# Editing a minibinder against a WYL domain-containing protein

Our target was a bacterial WYL domain-containing protein, or possibly one domain of it.

Target sequence: MPIQYISRLEKTYYLHEGVTKTGKPRYYISLKSEGKLLDIMPEDFEIYENPSGQVYCRKIPKKTITDEEVAIVEQGMEQFSKIEYYKIDVKQKTIHVFIANQDTDSLLEIFSAGREQKEARRLLIQAIDYSAYMEFVLTNDKARLFTVRRYCFLGSVDDWIKVGKPGRLDELVKEYVRHLGEDSYYELF

Starting binder: GDLDVDYSGLSEEQKAHLDKVEDAIQEQAANGYLEVAARLAEIVAENWPELKDQVLEIYRQVMARQ

Predicted starting complex, target first:
């Protein structure tokens, strides 16, 4: 039975086997239900869905960021930010903070009260679009020092910029996540 | 809205609800969030089956303009 993955957007993906230009096995995810489908997950690989709802087959990454460090960011988002709908994603040495792109309260007002409204609201929240707005980058592995980055939308930049000085994750989280979803975010340098 | 969708037989409350749905779908599509627009239409159609034909037609017409 072919491996299937159902995304949070309720799309069914299939795991395919192909070949690289040098003839080695290559694994990829596709909505196509036909082709060279795999029944068993290849060793050291996983199906990964990012906060934007994109689905990949990838090698299981080495763990550089600790669970405790992720928890610091999650707790900081709850304690110091007004953001209700966010997702935390870790890649290599970076903790990415994803924020809902939609005015979630406005969208959710489409649904009336009741149990069916509760399920519809849950499904909508799962389907909304998220973009990364802040990053905590591990820059000193031994001392566990991080830097903060935000996205700069100025046309001459249009890229991530470093804000502030390196520091301990808990202090940086307390200092910076309060700006997410606020006009002051765009003033951070 | 300004779409060609048949609201015959719907109550004023249902028409008002569809106007909000149309506005939300149009806003998401105009901002480039096409998958959100599609998912919103599907969710509304599932939760208000009596409006399903109208919601899906709204979605089809909004997407045709993209």
């Amino acid at each position: 039975m072919p491996i299937q993955y159902i995304s949070r957007l309720e799309k069914t993906y299939y795991l395919h086997e192909g070949v690289t230009k040098t003839g080695k096995p290559r694994y990829y995810i596709s909505l196509k239900s036909e082709g060279k489908l795999l029944d068993i997950m290849p060793e050291d690989f996983e199906i990964y869905e990012n906060p934007s709802g994109q689905v990949y087959c990838r090698k299981i990454p080495k763990k550089t960021i600790t669970d405790e460090e992720v928890a610091i960011v999650e707790q900081g988002m709850e304690q110091f930010s007004k953001i209700e709908y966010y997702k935390i994603d870790v890649k290599q040495k970076t903790i990415h903070v994803f924020i809902a792109n939609q005015d979630t309260d406005s969208l959710l007002e489409i649904f009336s009260a009741g149990r069916e409204q509760k399920e519809a609201r849950r499904l909508l929240i799962q389907a909304i679009d998220y973009s990364a707005y802040m990053e905590f980058v591990l820059t000193n592995d031994k001392a566990r020092l991080f830097t903060v980055r935000r996205y700069c939308f100025l046309g001459s930049v249009d890229d991530w910029i470093k804000v502030g000085k390196p520091g301990r994750l808990d202090e940086l989280v307390k200092e910076y996540v309060r700006h997410l979803g606020e006009d002051s975010y765009y003033e951070l340098f | 809205g300004d779409l060609d969708v048949d609201y015959s037989g719907l109550s004023e409350e249902q028409k008002a609800h569809l106007d909000k749905v149309e506005d939300a779908i149009q806003e998401q599509a105009a901002n480039g969030y096409l998958e959100v627009a599609a998912r919103l239409a599907e969710i509304v159609a599932e939760n208000w089956p009596e409006l399903k034909d109208q919601v899906l037609e709204i979605y089809r017409q909004v997407m045709a303009r993209q």

Every structure and every effect on binding came from computation, not from experiment.

## L40E

L40E, in the binder's second helix, was predicted to strongly disfavor binding. Leu40 had rested against the target's Ile110, and with glutamate there, no reliable complex emerged. The likely reason was the cost of burying a charge against a hydrophobic surface. The starting design remained the template, the best design so far and the basis for further edits.

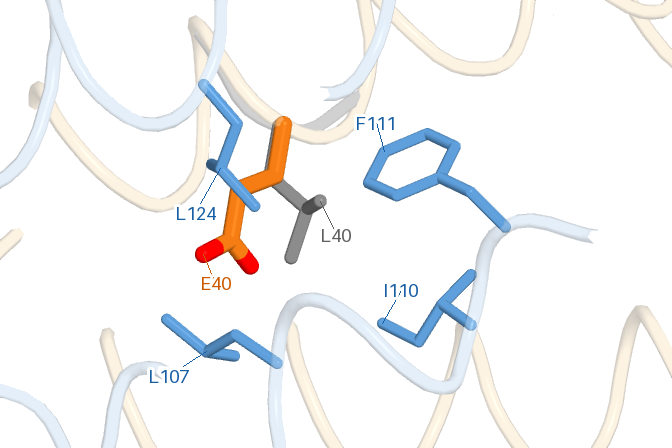
L40E laid onto the earlier pose, with the old side chain gray, the new one orange, and target Leu107, Ile110, Phe111 and Leu124 blue. In every panel, a dashed line is a polar contact in that particular model; the discussion ignores those that don't recur across predictions.

## E35L

The E35L mutant's predicted affinity stayed about level with the template's. Glu35, in helix 2, had formed a salt bridge with target Lys11, whereas leucine found no lasting partner. That bridge apparently contributed little, and the template stood.

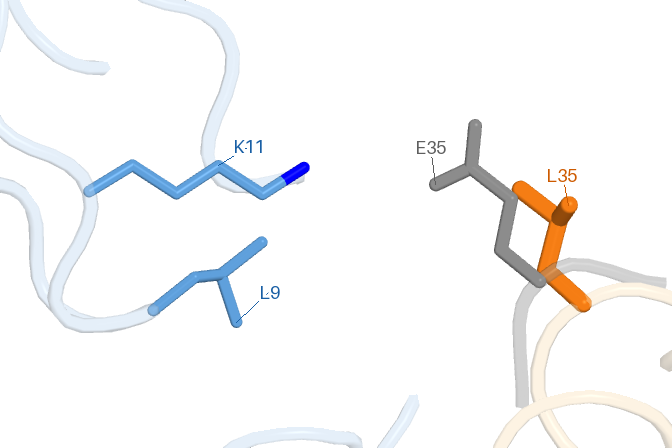
E35L beside target Leu9 and Lys11.

## H17F+Q28V

Built from the same template, H17F+Q28V was modelled as much the weaker binder. In helix 1, His17 had hydrogen-bonded to the backbone of target Ile110, and Gln28 to target Gln102. Neither new side chain could make such a bond, which may explain why the mutant could not be placed with confidence.

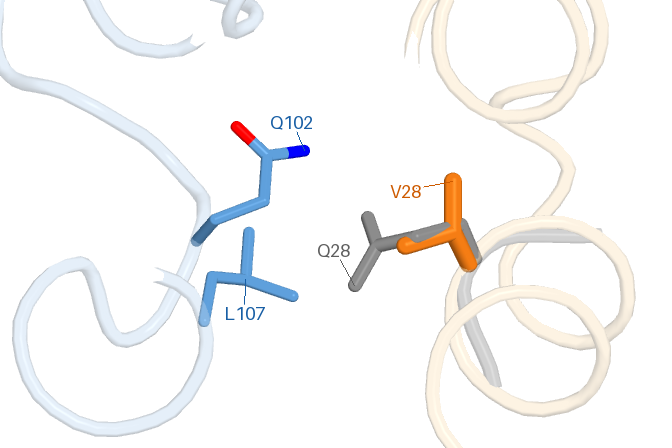
Q28V laid onto the earlier pose, near target Gln102 and Leu107.

## V21Y+Y33N

V21Y+Y33N weighed heavily against binding in the prediction, leaving no trustworthy pose. Val21, in helix 1, had only grazed target Ile110, while the loop residue Tyr33 lay against target Asn101 and Asp129. A bulky tyrosine at 21 may have crowded the interface, or asparagine may have suited the loop poorly.

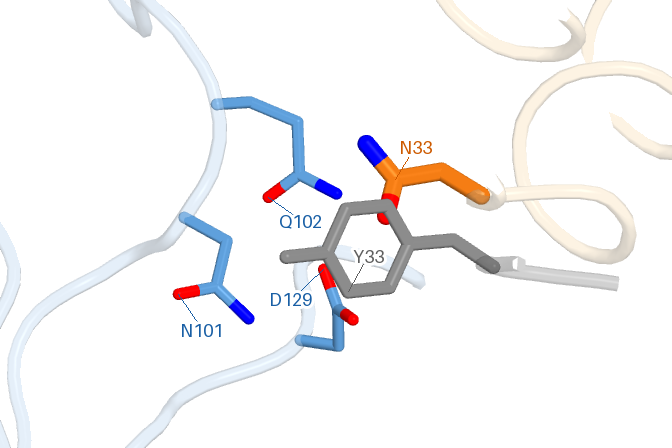
Y33N with target Asn101, Gln102 and Asp129.

## K52A

With K52A, predicted affinity rose above the template's. Neither lysine nor alanine at this helix 3 position kept in touch with the target, so the contacts did not explain the gain. Perhaps alanine's preference for helices steadied the binder. This mutant became the template.

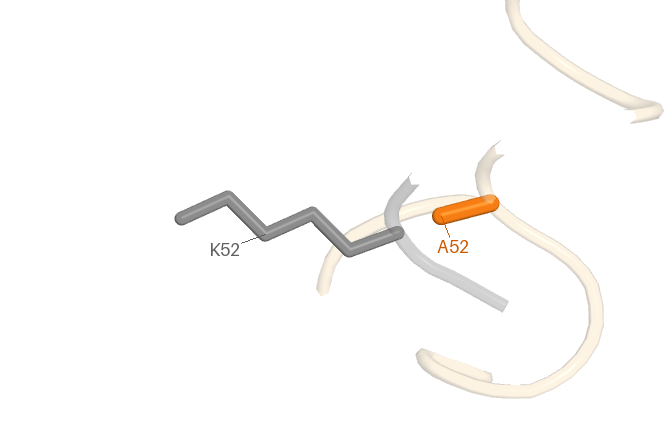
K52A, with no target residue near enough to draw.

## Y33N+W48Y

Made from that new template, Y33N+W48Y was predicted to be by far the weaker binder. Its edits replaced two loop aromatics, Tyr33 against target Asn101 and Asp129, and Trp48 against target Phe111, and no convincing complex formed. Y33N had now appeared in two such mutants, which made it a suspect, although it was never tested alone.

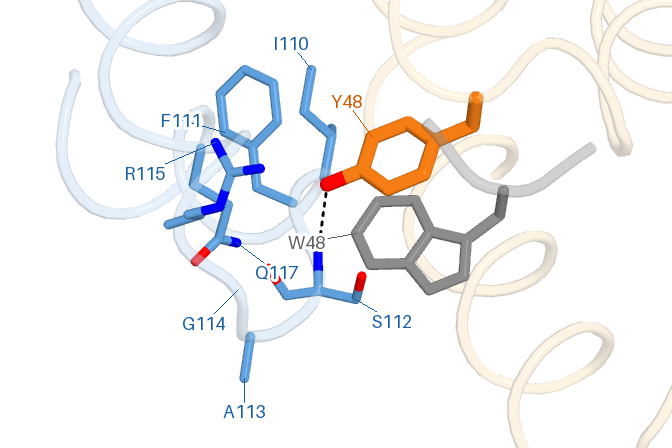
W48Y beside the target stretch from Ile110 to Arg115, and Gln117.

## A24Y+I43V

A24Y+I43V, in helices 1 and 2, was computed to strongly disfavor binding. Ala24 had just brushed target Leu107 and Ile110. Tyrosine pressed on both, reached target Gln102 and Ser106, and hydrogen-bonded to the backbone of target Asp103. Meanwhile, shortening Ile43 to valine kept target Ala120, Leu123 and Leu124 but gave up Phe111. Added contacts were thus no guarantee of improvement: losing Phe111, or accommodating the tyrosine, may have cost more.

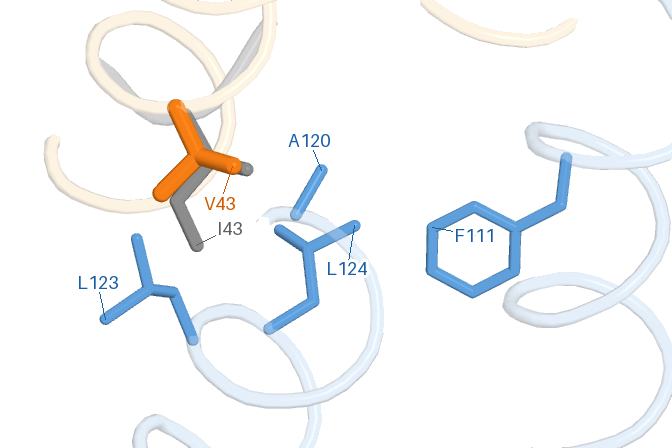
I43V among target Phe111, Ala120, Leu123 and Leu124.

## S11T+N47Y

The expected affinity of S11T+N47Y climbed above the template's. In helix 2, Asn47 had touched only target Ala120. Tyrosine spread across target Gln117, Glu119, Ala120 and Leu123 and made a backbone hydrogen bond with Arg115, which the binder's Trp48 now also met. Binder loop position 11 had no steady contact before or after, so the broad ring was the likelier contributor, though that was not isolated. Both edits were carried forward.

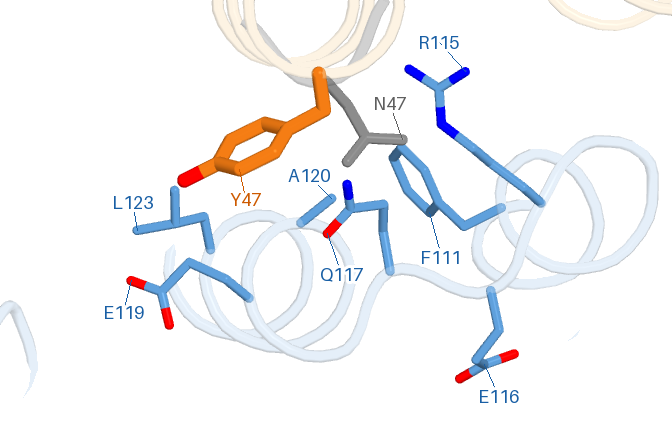
N47Y with target Arg115, Gln117, Glu119, Ala120 and Leu123.

## K20N+R39E+L40M+V44L

K20N+R39E+L40M+V44L came out as much the weaker binder in the model, with no dependable pose. Lys20, Arg39 and Leu40 had leaned on target Ala113, Ala127 and Leu124 respectively, and Val44 had skimmed target Phe111. Reversing a charge while reshaping two hydrophobic side chains may have spoiled the fit of helix 2, but no single edit could be blamed.

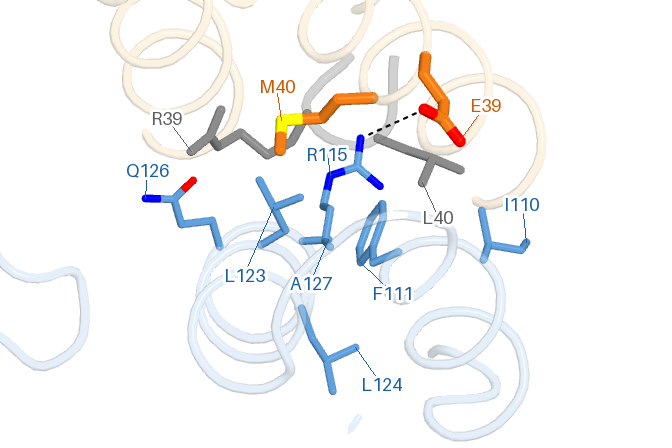
L40M and R39E near target Ile110, Phe111, Leu124 and Ala127.

## Q28M

Q28M, on its own, was predicted to sharply disfavor binding. Methionine traded glutamine's hydrogen bond to target Gln102 for packing against Gln102 and Ile128, and the binder shifted. Salt bridges formed to target Glu109 and Lys11, but binder Tyr33, Val36 and Ile43 lost target Asn101, Gln102 and Leu124 respectively. This suggested that the amide of Gln28 helped hold the binder in register.

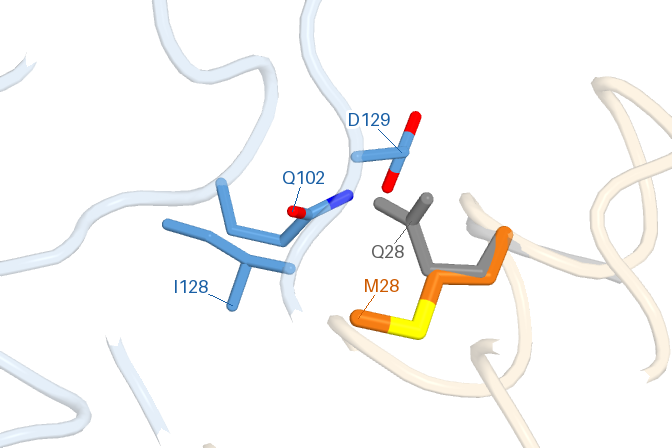
Q28M with target Gln102, Ile128 and Asp129, the old binder laid onto the new pose.

## Q26E+Y33S+Y47L+E50D

For Q26E+Y33S+Y47L+E50D, computed affinity sank below the template's. Ser33 gained hydrogen bonds to target Gln102 and Asp129. Leu47, however, reached target Glu116 while letting go of Arg115, Gln117 and Leu123, and the shorter Asp50 lost the salt bridge from Glu50 to target Arg115. Binder position 26 made no steady contact either way. The losses around position 47 plausibly outweighed anything gained in the loop.

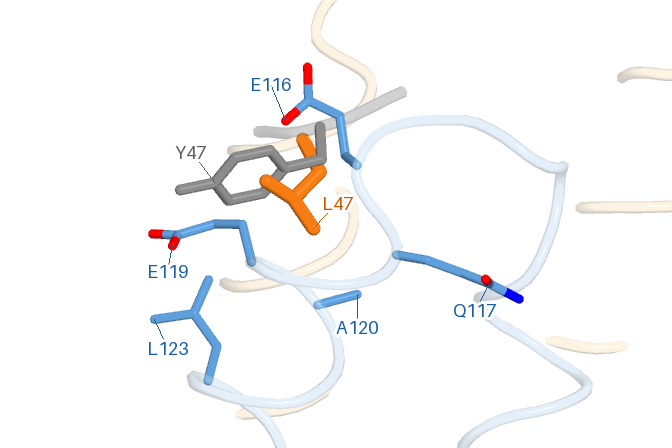
Y47L facing target Glu116, Gln117, Glu119, Ala120 and Leu123.

## E13D+Q28A+Y33H+I43Y

Against the unchanged template, E13D+Q28A+Y33H+I43Y was modelled as a far weaker binder. Asp13 lost a faint contact with target Ala113, Ala28 could not bond to target Gln102, and His33 kept only target Asn101. Tyr43 retained target Phe111 but left Ala120, Leu123 and Leu124 for Gln126 and Ala127, as though too large for isoleucine's place. The pose moved, and binder Tyr47 lost much of its packing.

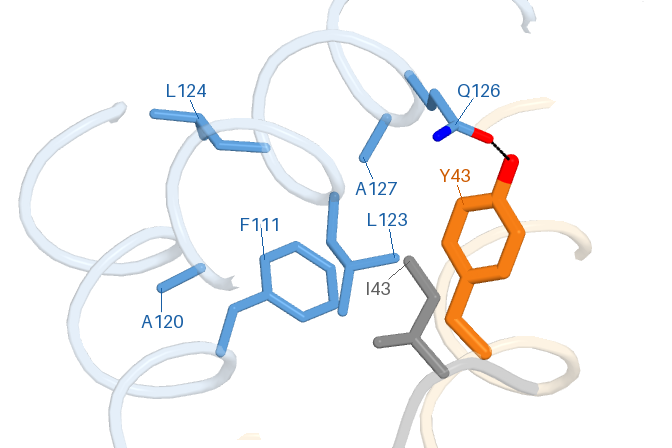
I43Y amid target Phe111, Ala120, Leu123, Leu124, Gln126 and Ala127.

## Y33S+A45S+W48E+V62T

Y33S+A45S+W48E+V62T was predicted to favor binding. Ser33 again hydrogen-bonded to target Gln102 and Asp129, and binder Val36 settled against target Ile128 and Asp129, perhaps because the smaller serine allowed a closer approach. Glu48 kept only glancing contacts where tryptophan had covered target Phe111, Arg115, Gln117 and Ala120, and binder Tyr47 and Glu50 lost their bonds to Arg115. Binder positions 45 and 62 stayed out of steady contact. The new hydrogen bonds may have paid for those losses, but the credit belonged to the set, and all four edits entered the template.

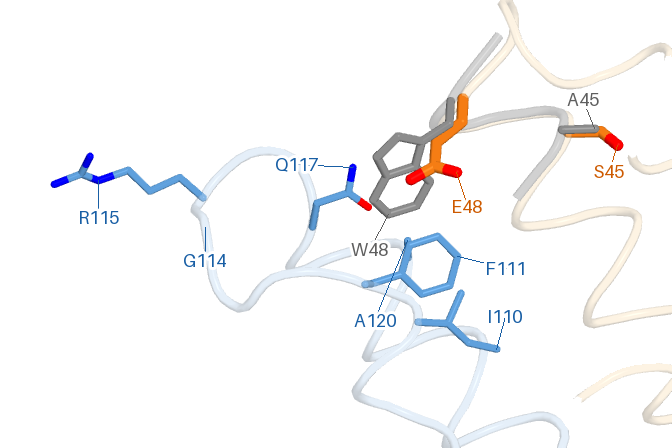
W48E and A45S near target Phe111, Arg115, Gln117 and Ala120.

## Q28S+S33T+R39I+Y47G

The predicted affinity of Q28S+S33T+R39I+Y47G fell far below the template's. Ser28 and Thr33 both lost the hydrogen bonds to target Gln102, and Thr33 hardly reached target Asp129. Ile39 kept target Ala127 and added Leu9, but Gly47 had no side chain to cover target Glu119, Ala120 and Leu123. The binder shifted, probably because two separate footholds had loosened together.

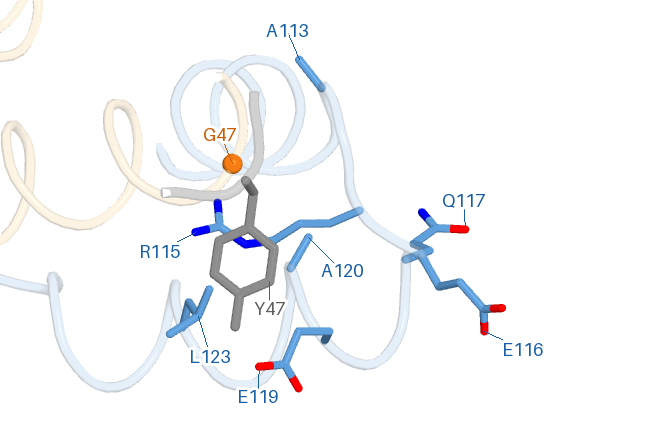
Y47G with target Ala113, Arg115, Glu119, Ala120 and Leu123.

## V36H+Y47L

V36H+Y47L, both in helix 2, gave what was computed to be a much weaker binder. His36 hydrogen-bonded to the backbone of target Ile128 and reached Leu9 and Ala127, but lost valine's contact with Gln102. Binder Ser33 also lost its bond to Gln102, and Leu47 touched target Arg115 and Leu123 while leaving Glu119 and Ala120. Histidine may have been too bulky, and leucine once more looked a poor substitute for the ring.

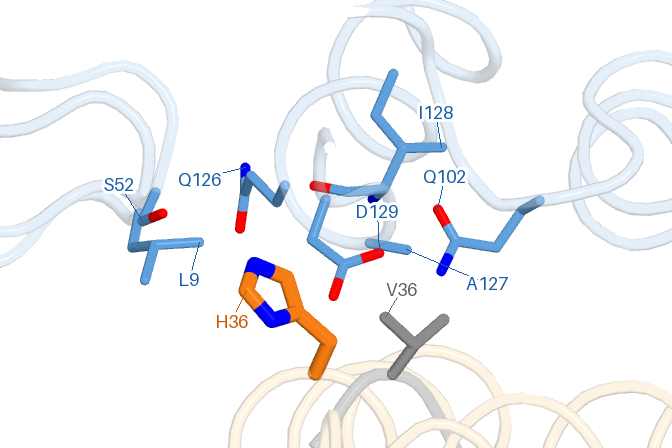
V36H beside target Leu9, Gln102, Ala127, Ile128 and Asp129.

## S11T+Y33S+A45S+N47Y+W48E+K52A+V62T

The best design combined K52A, S11T+N47Y and Y33S+A45S+W48E+V62T. It had a confidently modelled interface and was predicted to bind far better than the starting binder.

Final sequence: GDLDVDYSGLTEEQKAHLDKVEDAIQEQAANGSLEVAARLAEIVSEYEPELADQVLEIYRQTMARQ

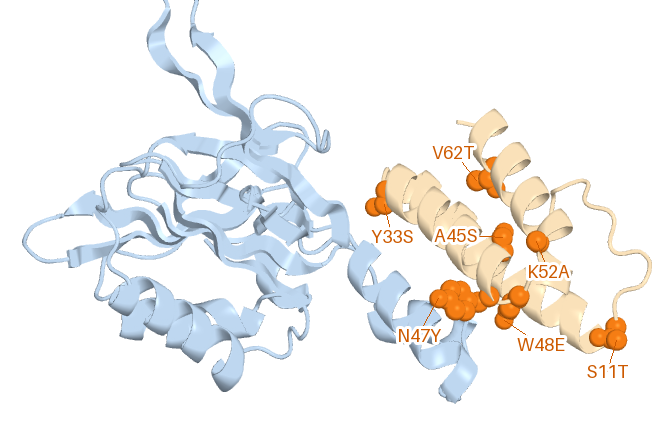
The whole final complex, with the target pale blue, the binder pale orange and the side chains that differ from the start as orange spheres.

So what did this target want from a binder? The predictions favored a hydrophobic face on helix 2, with Leu40, Ile43 and Val44 covering target Ile110, Phe111, Ala120, Leu123 and Leu124. Binder His17 and Arg39 flanked that face, and a broad aromatic, Tyr47, extended it toward target Glu119. At the target's loops they favored hydrogen bonding, from Gln28 to target Gln102 and from a small Ser33 to target Gln102 and Asp129, with the binder's compact Val36 alongside. The binder's Glu35 salt bridge and Trp48 ring appeared dispensable.

The clearest things to avoid, by these predictions, were a negative charge at binder position 40 and the loss of glutamine at 28. With less certainty, since those edits came in groups, the predictions also disfavored asparagine at 33, a larger residue at 36, valine or tyrosine at 43, and leucine or glycine in place of the ring at 47.